The target was a DUF2383 domain-containing protein from Roseivivax.

Target sequence: MSDPLQSALLAVIELVPAAKSALAEAGAQLDASQRKAAFKFSGKLDDGKVFHDRHLEELERLLKPLQKIIEAGERTEVIVDEGYVDESWIQTILIPEVRELQETCAPLFKLRDALRHVRDLRRVDRIYSQLAH

Starting minibinder sequence: MSEEERIVKIIIRTFKIILFEIKSYVEYKEKSGGPIPEKNLEKISEIADLVKETKEVFVEHFSSDPKLVSYLKKELDEIYDELISILKKYKK

Modelled complex:
């Protein structure tokens, strides 16, 4: 098992401890209110409970429109017209509002990224088990 | 106030600010007498679709909370209707 495929699988398998650490770190960096909100959207993250793929699916379903709203909120993405520019409005109203939405939702996006990483590492672990047999 | 209500209120406020910019742009084009480029009408249509999608997703998620459901429906339907009104006026 020294071919390029085996090397790639071994590299991915080494991510399992990092995924568990990233999930614990994400939980520790959220305050109690943010963790409660994140767990309601995706299910609970608890030492004694198993993360399920459906919790990630539910969280991603909620975050998809939120990400689109954030992307659409930049003026250059909504309206492009050479004769219409209000840099003061963009800088003082639109961009700060989009940033507030981003900051408010950031714990949910961080949780989504951590859960994706755990899912990907679980998939690698299953593949590694298949290769060992 | 719950974090869920806070997130919902910020989402709606962001859409209202986006709607305000769209309405300001439309007013500018009306005063200048120029047509609204099809690219910008398409972007306005995409925002309308996003408002509708956001309503459907969050109404379903909060279906056990009649107060949040009513608030989401009321506010997002108003925003959607304004966007559709603009599109009907300027699309062929």
């Amino acid at each position: 098992m020294s071919d390029p495929l085996q090397s790639a699988l071994l590299a991915v398998i080494e991510l399992v401890p990092a995924a568990k650490s990233a999930l614990a770190e994400a939980g520790a960096q959220l305050d109690a209110s943010q963790r409660k909100a994140a767990f309601k959207f995706s299910g609970k993250l608890d030492d004694g409970k198993v993360f399920h793929d459906r919790h990630l699916e539910e969280l991603e379903r909620l975050l998809k429109p939120l990400q689109k709203i954030i992307e659409a909120g930049e003026r250059t993405e909504v309206i492009v017209d050479e004769g219409y520019v209000d840099e003061s409005w963009i800088q003082t109203i639109l961009i700060p509002e989009v940033r507030e939405l981003q900051e408010t939702c950031a714990p949910l996006f961080k949780l989504r990224d951590a859960l994706r990483h755990v899912r990907d590492l679980r998939r690698v672990d299953r593949i590694y088990s298949q290769l060992a047999h | 106030m719950s974090e869920e209500e806070r997130i919902v209120k910020i989402i709606i406020r962001t859409f209202k600010i986006i709607l305000f910019e769209i309405k300001s742009y439309v007013e500018y084009k009306e005063k200048s007498g120029g047509p609204i480029p099809e690219k910008n009408l398409e972007k306005i249509s995409e925002i309308a679709d996003l408002v509708k999608e956001t309503k459907e997703v969050f109404v379903e998620h909060f279906s056990s909370d009649p107060k949040l459901v009513s608030y989401l429906k009321k506010e997002l339907d108003e925003i959607y209707d304004e966007l559709i009104s603009i599109l009907k006026k300027y699309k062929k």

All structures and binding outcomes described here were computed, and none was measured experimentally.

N40L+F58Y, compared with the starting binder, produced looser predicted binding. In the binder's second helix, N40 had hydrogen-bonded to the backbone of target V80, and F58 had rested against target L62 and L66. The mutant could not be placed reliably. Leucine cannot make that hydrogen bond, and tyrosine brings a hydroxyl to a nonpolar patch, so either mutation could have been responsible.

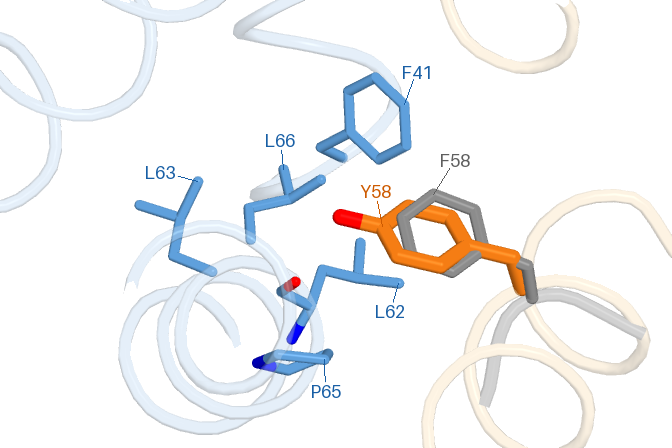
F58Y overlaid on the earlier pose near target L62 and L66, with the old side chain gray, the new one orange and target residues blue. Here and below, any dashes link polar atoms that lie close in one sampled model; only those that persist from model to model count as bonds in the text.

R13H was a step backward in predicted binding from the starting design, which remained the incumbent. R13, in the binder's first helix, had formed salt bridges with target E97 and E100. The mutant had no dependable pose, probably because histidine is too short and too rarely charged to serve both glutamates.

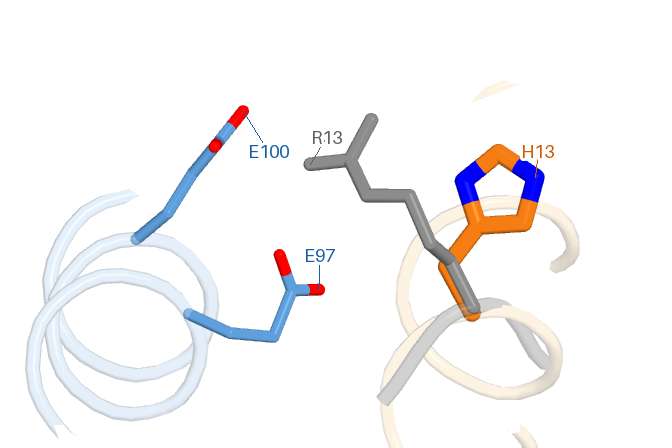
R13H overlaid on the earlier pose beside target E97 and E100.

With E21L+N40K+S64D, predicted binding moved upward, and this design became the incumbent. In the first helix, E21 had only grazed the target, whereas L21 settled among target T76, V85, W89 and L94, a largely nonpolar site that plausibly suited leucine better. Binder K40 hydrogen-bonded to the backbone of target V78 and I79 and paired with target D81. D64, in a binder loop, made only glancing contact. The individual contributions were not separated.

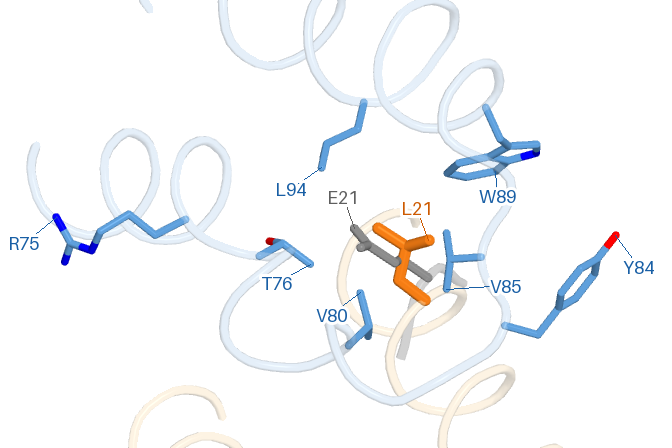
E21L among target T76, V85, W89 and L94.

E3F was evaluated next, and the predicted verdict was a gain. Near the start of the first helix, E3 had scarcely reached target T104, while F3 lay against target A37, T104 and L108. The ring probably covered nonpolar surface that a carboxylate could not use. The mutation was carried forward.

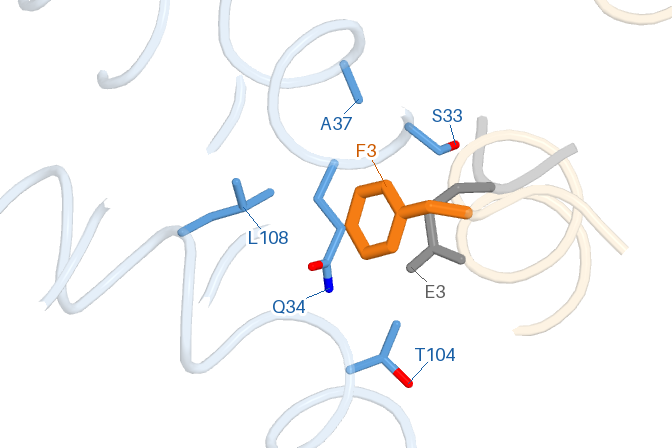
E3F near target A37, T104 and L108.

When L21V was put into the binder, predicted affinity held, and the incumbent was kept. Valine retained contact with target T76 and W89, exchanged target L94 for V80, and made a backbone hydrogen bond to target Y84. The site appeared to accept either aliphatic side chain.

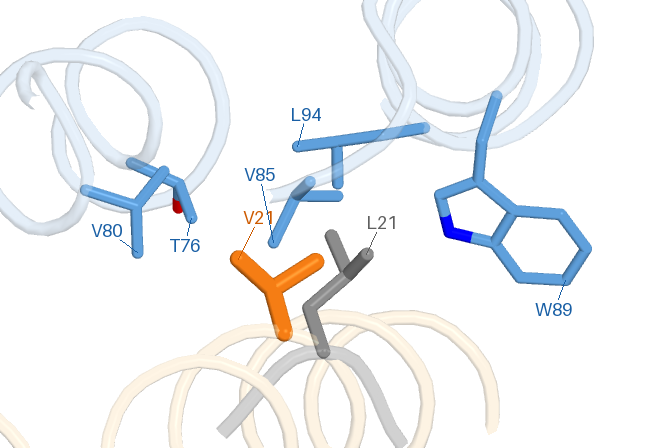
L21V among target T76, V80, W89 and L94.

I22V left predicted binding essentially as it was and was not adopted. Both residues touched target I79 from the first helix, suggesting that isoleucine's extra carbon added little. As with L21V, binder T14 gained a hydrogen bond to target E97 and binder S24 lost a backbone hydrogen bond to target Y84.

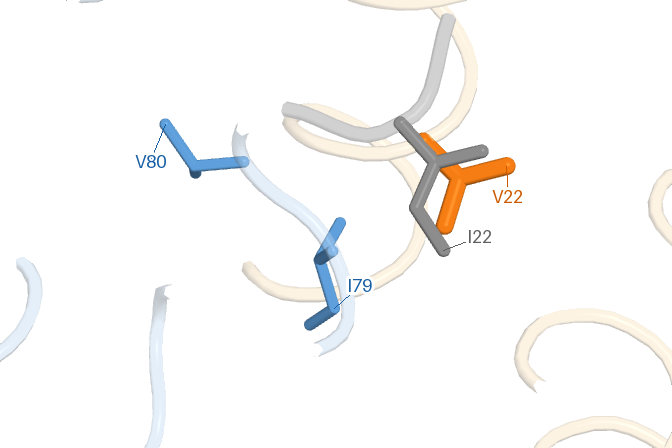
I22V beside target I79 and V80.

F15D, compared with the incumbent, produced much looser predicted binding. F15, midway along the first helix, had leaned on target I69, and the mutant yielded no trustworthy complex. Aspartate probably removed that packing while placing a charge against a hydrocarbon side chain; it is also a poor helix former.

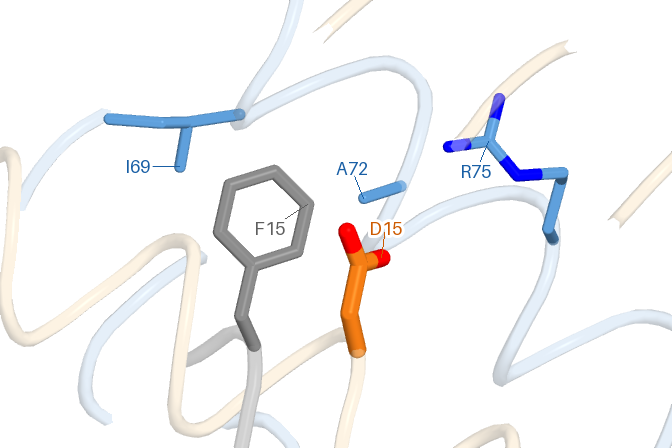
F15D near target I69, A72 and R75.

In terms of predicted binding, V57Y was a large step backward. V57, in the second helix, had fitted against target R61, L62 and P65. The mutant's position on the target was uncertain, but the likely problem was a large ring crowding a space suited to valine.

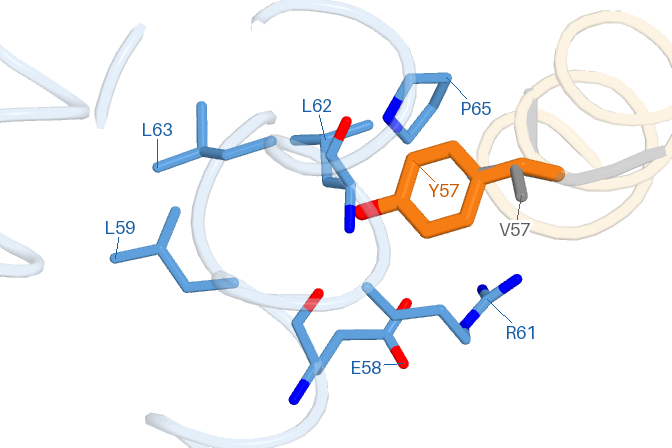
V57Y overlaid on the earlier pose near target R61, L62 and P65.

With I11F+L21E+Y28F, predicted binding moved sharply downward. These first-helix positions had contacted target L66 and I69 (I11), T76, W89 and L94 (L21), and Y84 (Y28). No reliable pose emerged. Added bulk at position 11 and the return of a charge at position 21 were plausible causes, although no mutation could be singled out.

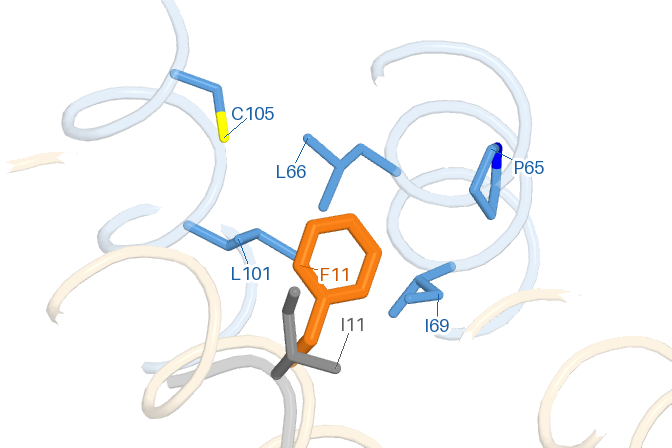
I11F overlaid on the earlier pose near target L66, I69 and L101.

The predicted verdict on F3H was a loss. Where phenylalanine had packed against target A37, T104 and L108, histidine merely brushed target L30, A38 and T104. Together with the earlier glutamate, this suggested that the site rewarded a hydrophobic side chain, and that a polar ring was insufficient.

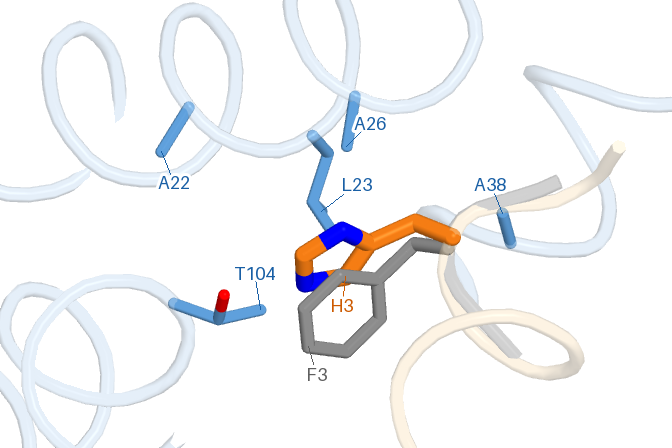
F3H near target A38 and T104, with the previous binder overlaid on the new pose.

When F58E was introduced, predicted affinity fell steeply. Binder F58 had been in contact with target L66, and the mutant could not be positioned with confidence. The leucine-lined surface probably disfavored polar groups, an explanation also compatible with the earlier design containing F58Y.

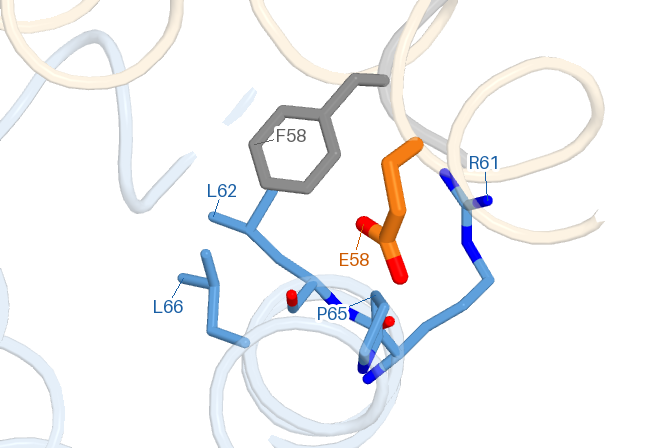
F58E overlaid on the earlier pose near target L62 and L66.

Y25M+Y28K strengthened predicted binding, giving a new incumbent. At the end of the first helix, M25 kept the tyrosine's contacts with target V80 and Y84 but not D81, and K28 still touched target Y84. Binder K29 also came to rest on that tyrosine. Flexible side chains may have fitted this acidic target loop better, but the contacts did not clearly explain the gain or apportion it.

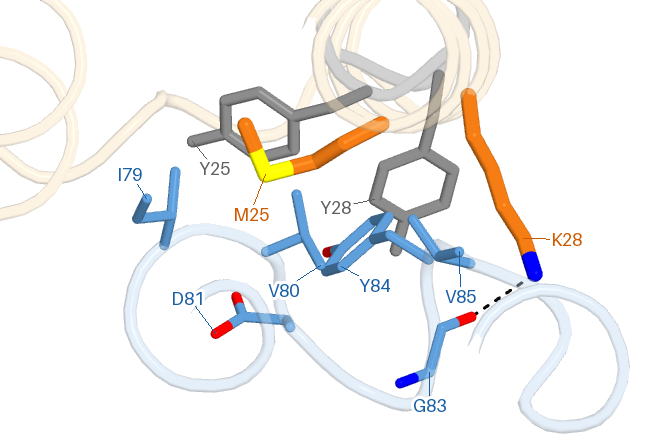
Y25M+Y28K beside target V80, D81 and Y84.

I11L+E60K, compared with the incumbent, produced far looser predicted binding. L11 kept target L66 but lost target I69. In the second helix, E60 had formed a salt bridge with target R61, whereas K60 found no stable partner. Charge reversal beside an arginine and the altered branching at position 11 could each have contributed.

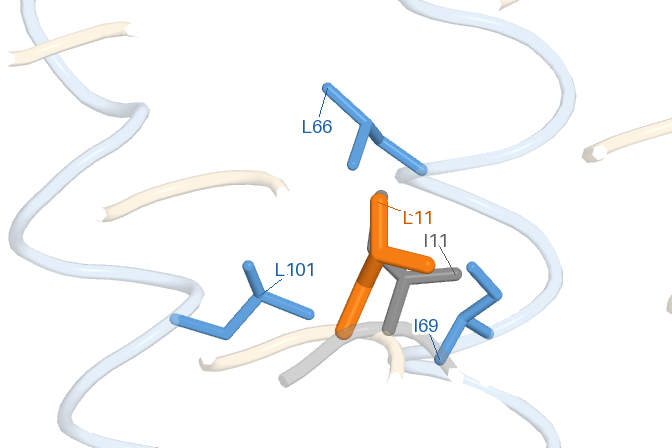
I11L near target L66, I69 and L101.

F3L+M25Y+H61F was a step backward in predicted binding. L3 touched target Q34 and T104 but lacked the phenylalanine's contacts with target A37 and L108, while Y25 regained target D81. In the second helix, F61 kept target L62 and reached target A37, but gave up the histidine's packing on target F41 and hydrogen bond to target E58. Losses at position 3 or 61 may have outweighed the new contacts.

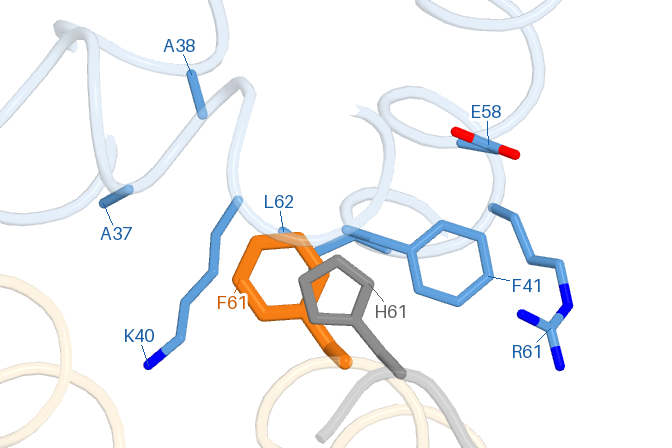
H61F near target A37, F41, E58 and L62.

With I17K, predicted binding moved upward, and the mutation was retained. I17, in the first helix, had touched target I93, L94 and E97. Lysine laid its chain along target W89, I93 and E97 and added a salt bridge to that glutamate. The site probably favored a residue offering both a hydrocarbon stem and a charged tip. Nearby, binder L21 shifted from target L94 toward V85 and I90.

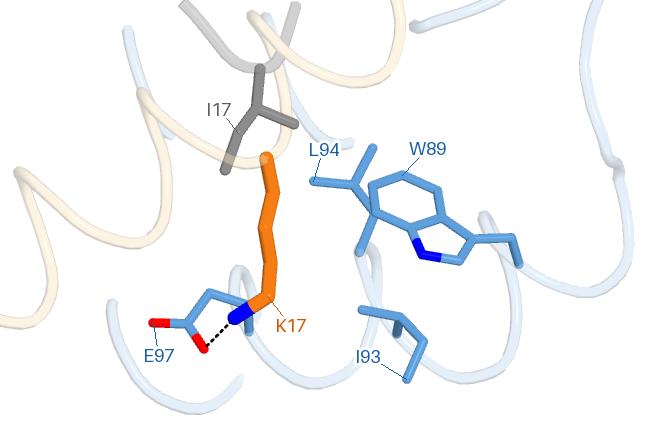
I17K beside target W89, I93, L94 and E97.

The predicted verdict on I7L was neutral, and the incumbent stood. Early in the first helix, leucine kept contact with target T104 but lost C105, and binder R6 also left target T104. These contacts seemed dispensable, at least while position 7 stayed aliphatic.

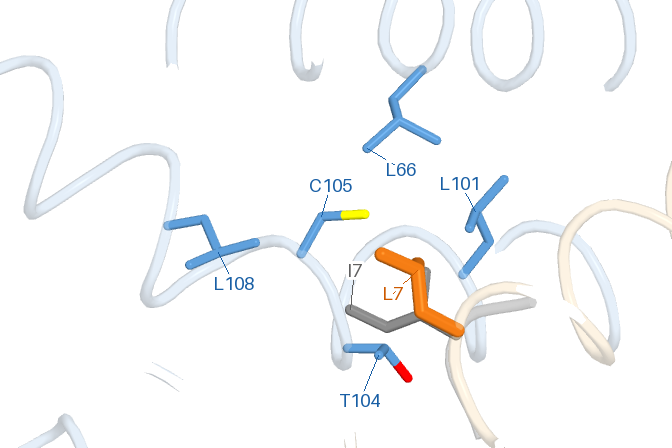
I7L near target T104 and C105.

When R6K was put into the binder, predicted affinity held, so arginine was kept. Both residues lay against target T104 from the first helix, suggesting that the guanidinium group had no special role there.

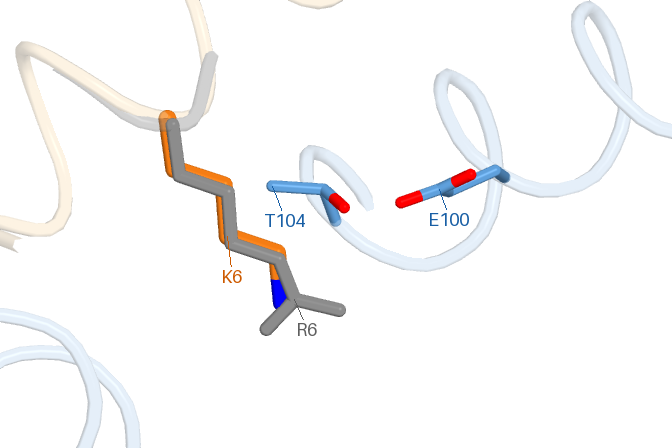
R6K beside target E100 and T104.

F3S+E4W+I7K greatly weakened predicted binding. Binder F3 had covered target T104 and L108, I7 had touched target T104 and C105, and E4 had lacked a consistent partner. The mutant gave no credible pose. Replacing both hydrophobic residues with polar ones probably undermined this end of the interface, although an effect of the tryptophan could not be excluded.

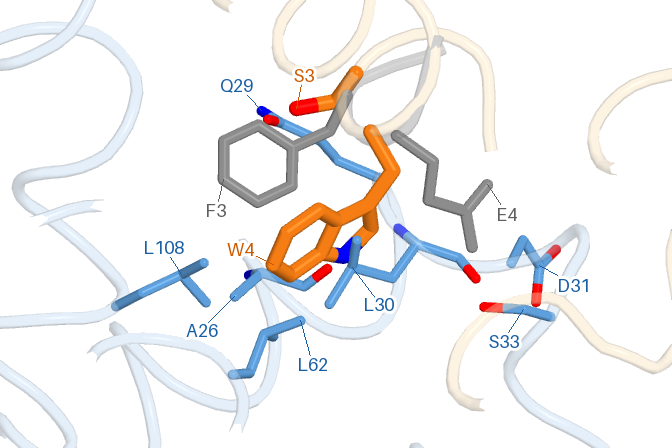
E4W+F3S overlaid on the earlier pose near target L30, S33 and L108.

The best design was the one obtained with I17K, and it carried E3F+I17K+E21L+Y25M+Y28K+N40K+S64D. Its interface was modelled with confidence, and its predicted binding was far better than that of the starting binder.

Final sequence: MSFEERIVKIIIRTFKKILFLIKSMVEKKEKSGGPIPEKKLEKISEIADLVKETKEVFVEHFSDDPKLVSYLKKELDEIYDELISILKKYKK

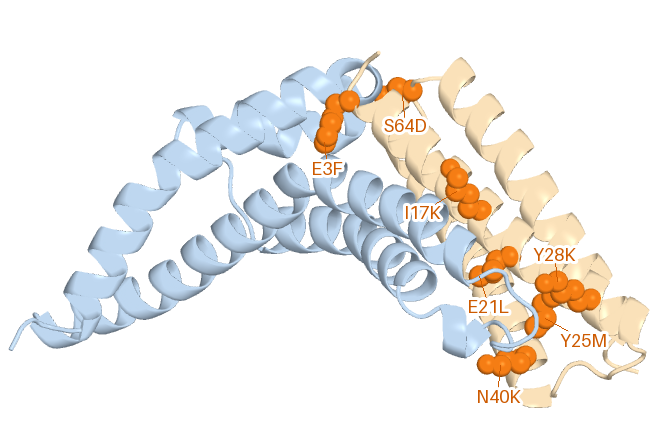
The final complex, with the target pale blue, the binder pale orange and side chains that differ from the start shown as orange spheres.

Overall, the predictions favored two binder helices presenting a nonpolar face bordered by complementary charges. That face called for phenylalanine at binder position 3 against target T104 and L108, at 15 against target I69, and at 58 against target L62 and L66. It also favored leucine or valine at 21 beside target T76 and W89, and a compact valine at 57. Binder I10, I18, F20 and L50 added packing but were never varied, and I11 was changed only in combinations, both unfavorable. Conservative substitutions were tolerated at positions 6, 7 and 22.

Among charged residues, the predictions favored long basic side chains at binder positions 13 and 17, facing the acidic patch of target E97 and E100. The best design also paired binder E53 and E60 with target K68 and R61, and placed M25, K28, K29 and K40 around the target loop containing D81 and Y84, although their separate contributions were not established. The changes to avoid, according to the predictions, were polar or charged residues at positions 3, 15 and 58, a bulky ring at 57 and the loss of arginine's reach and charge at 13, with less certain evidence against reversing the charge at 60.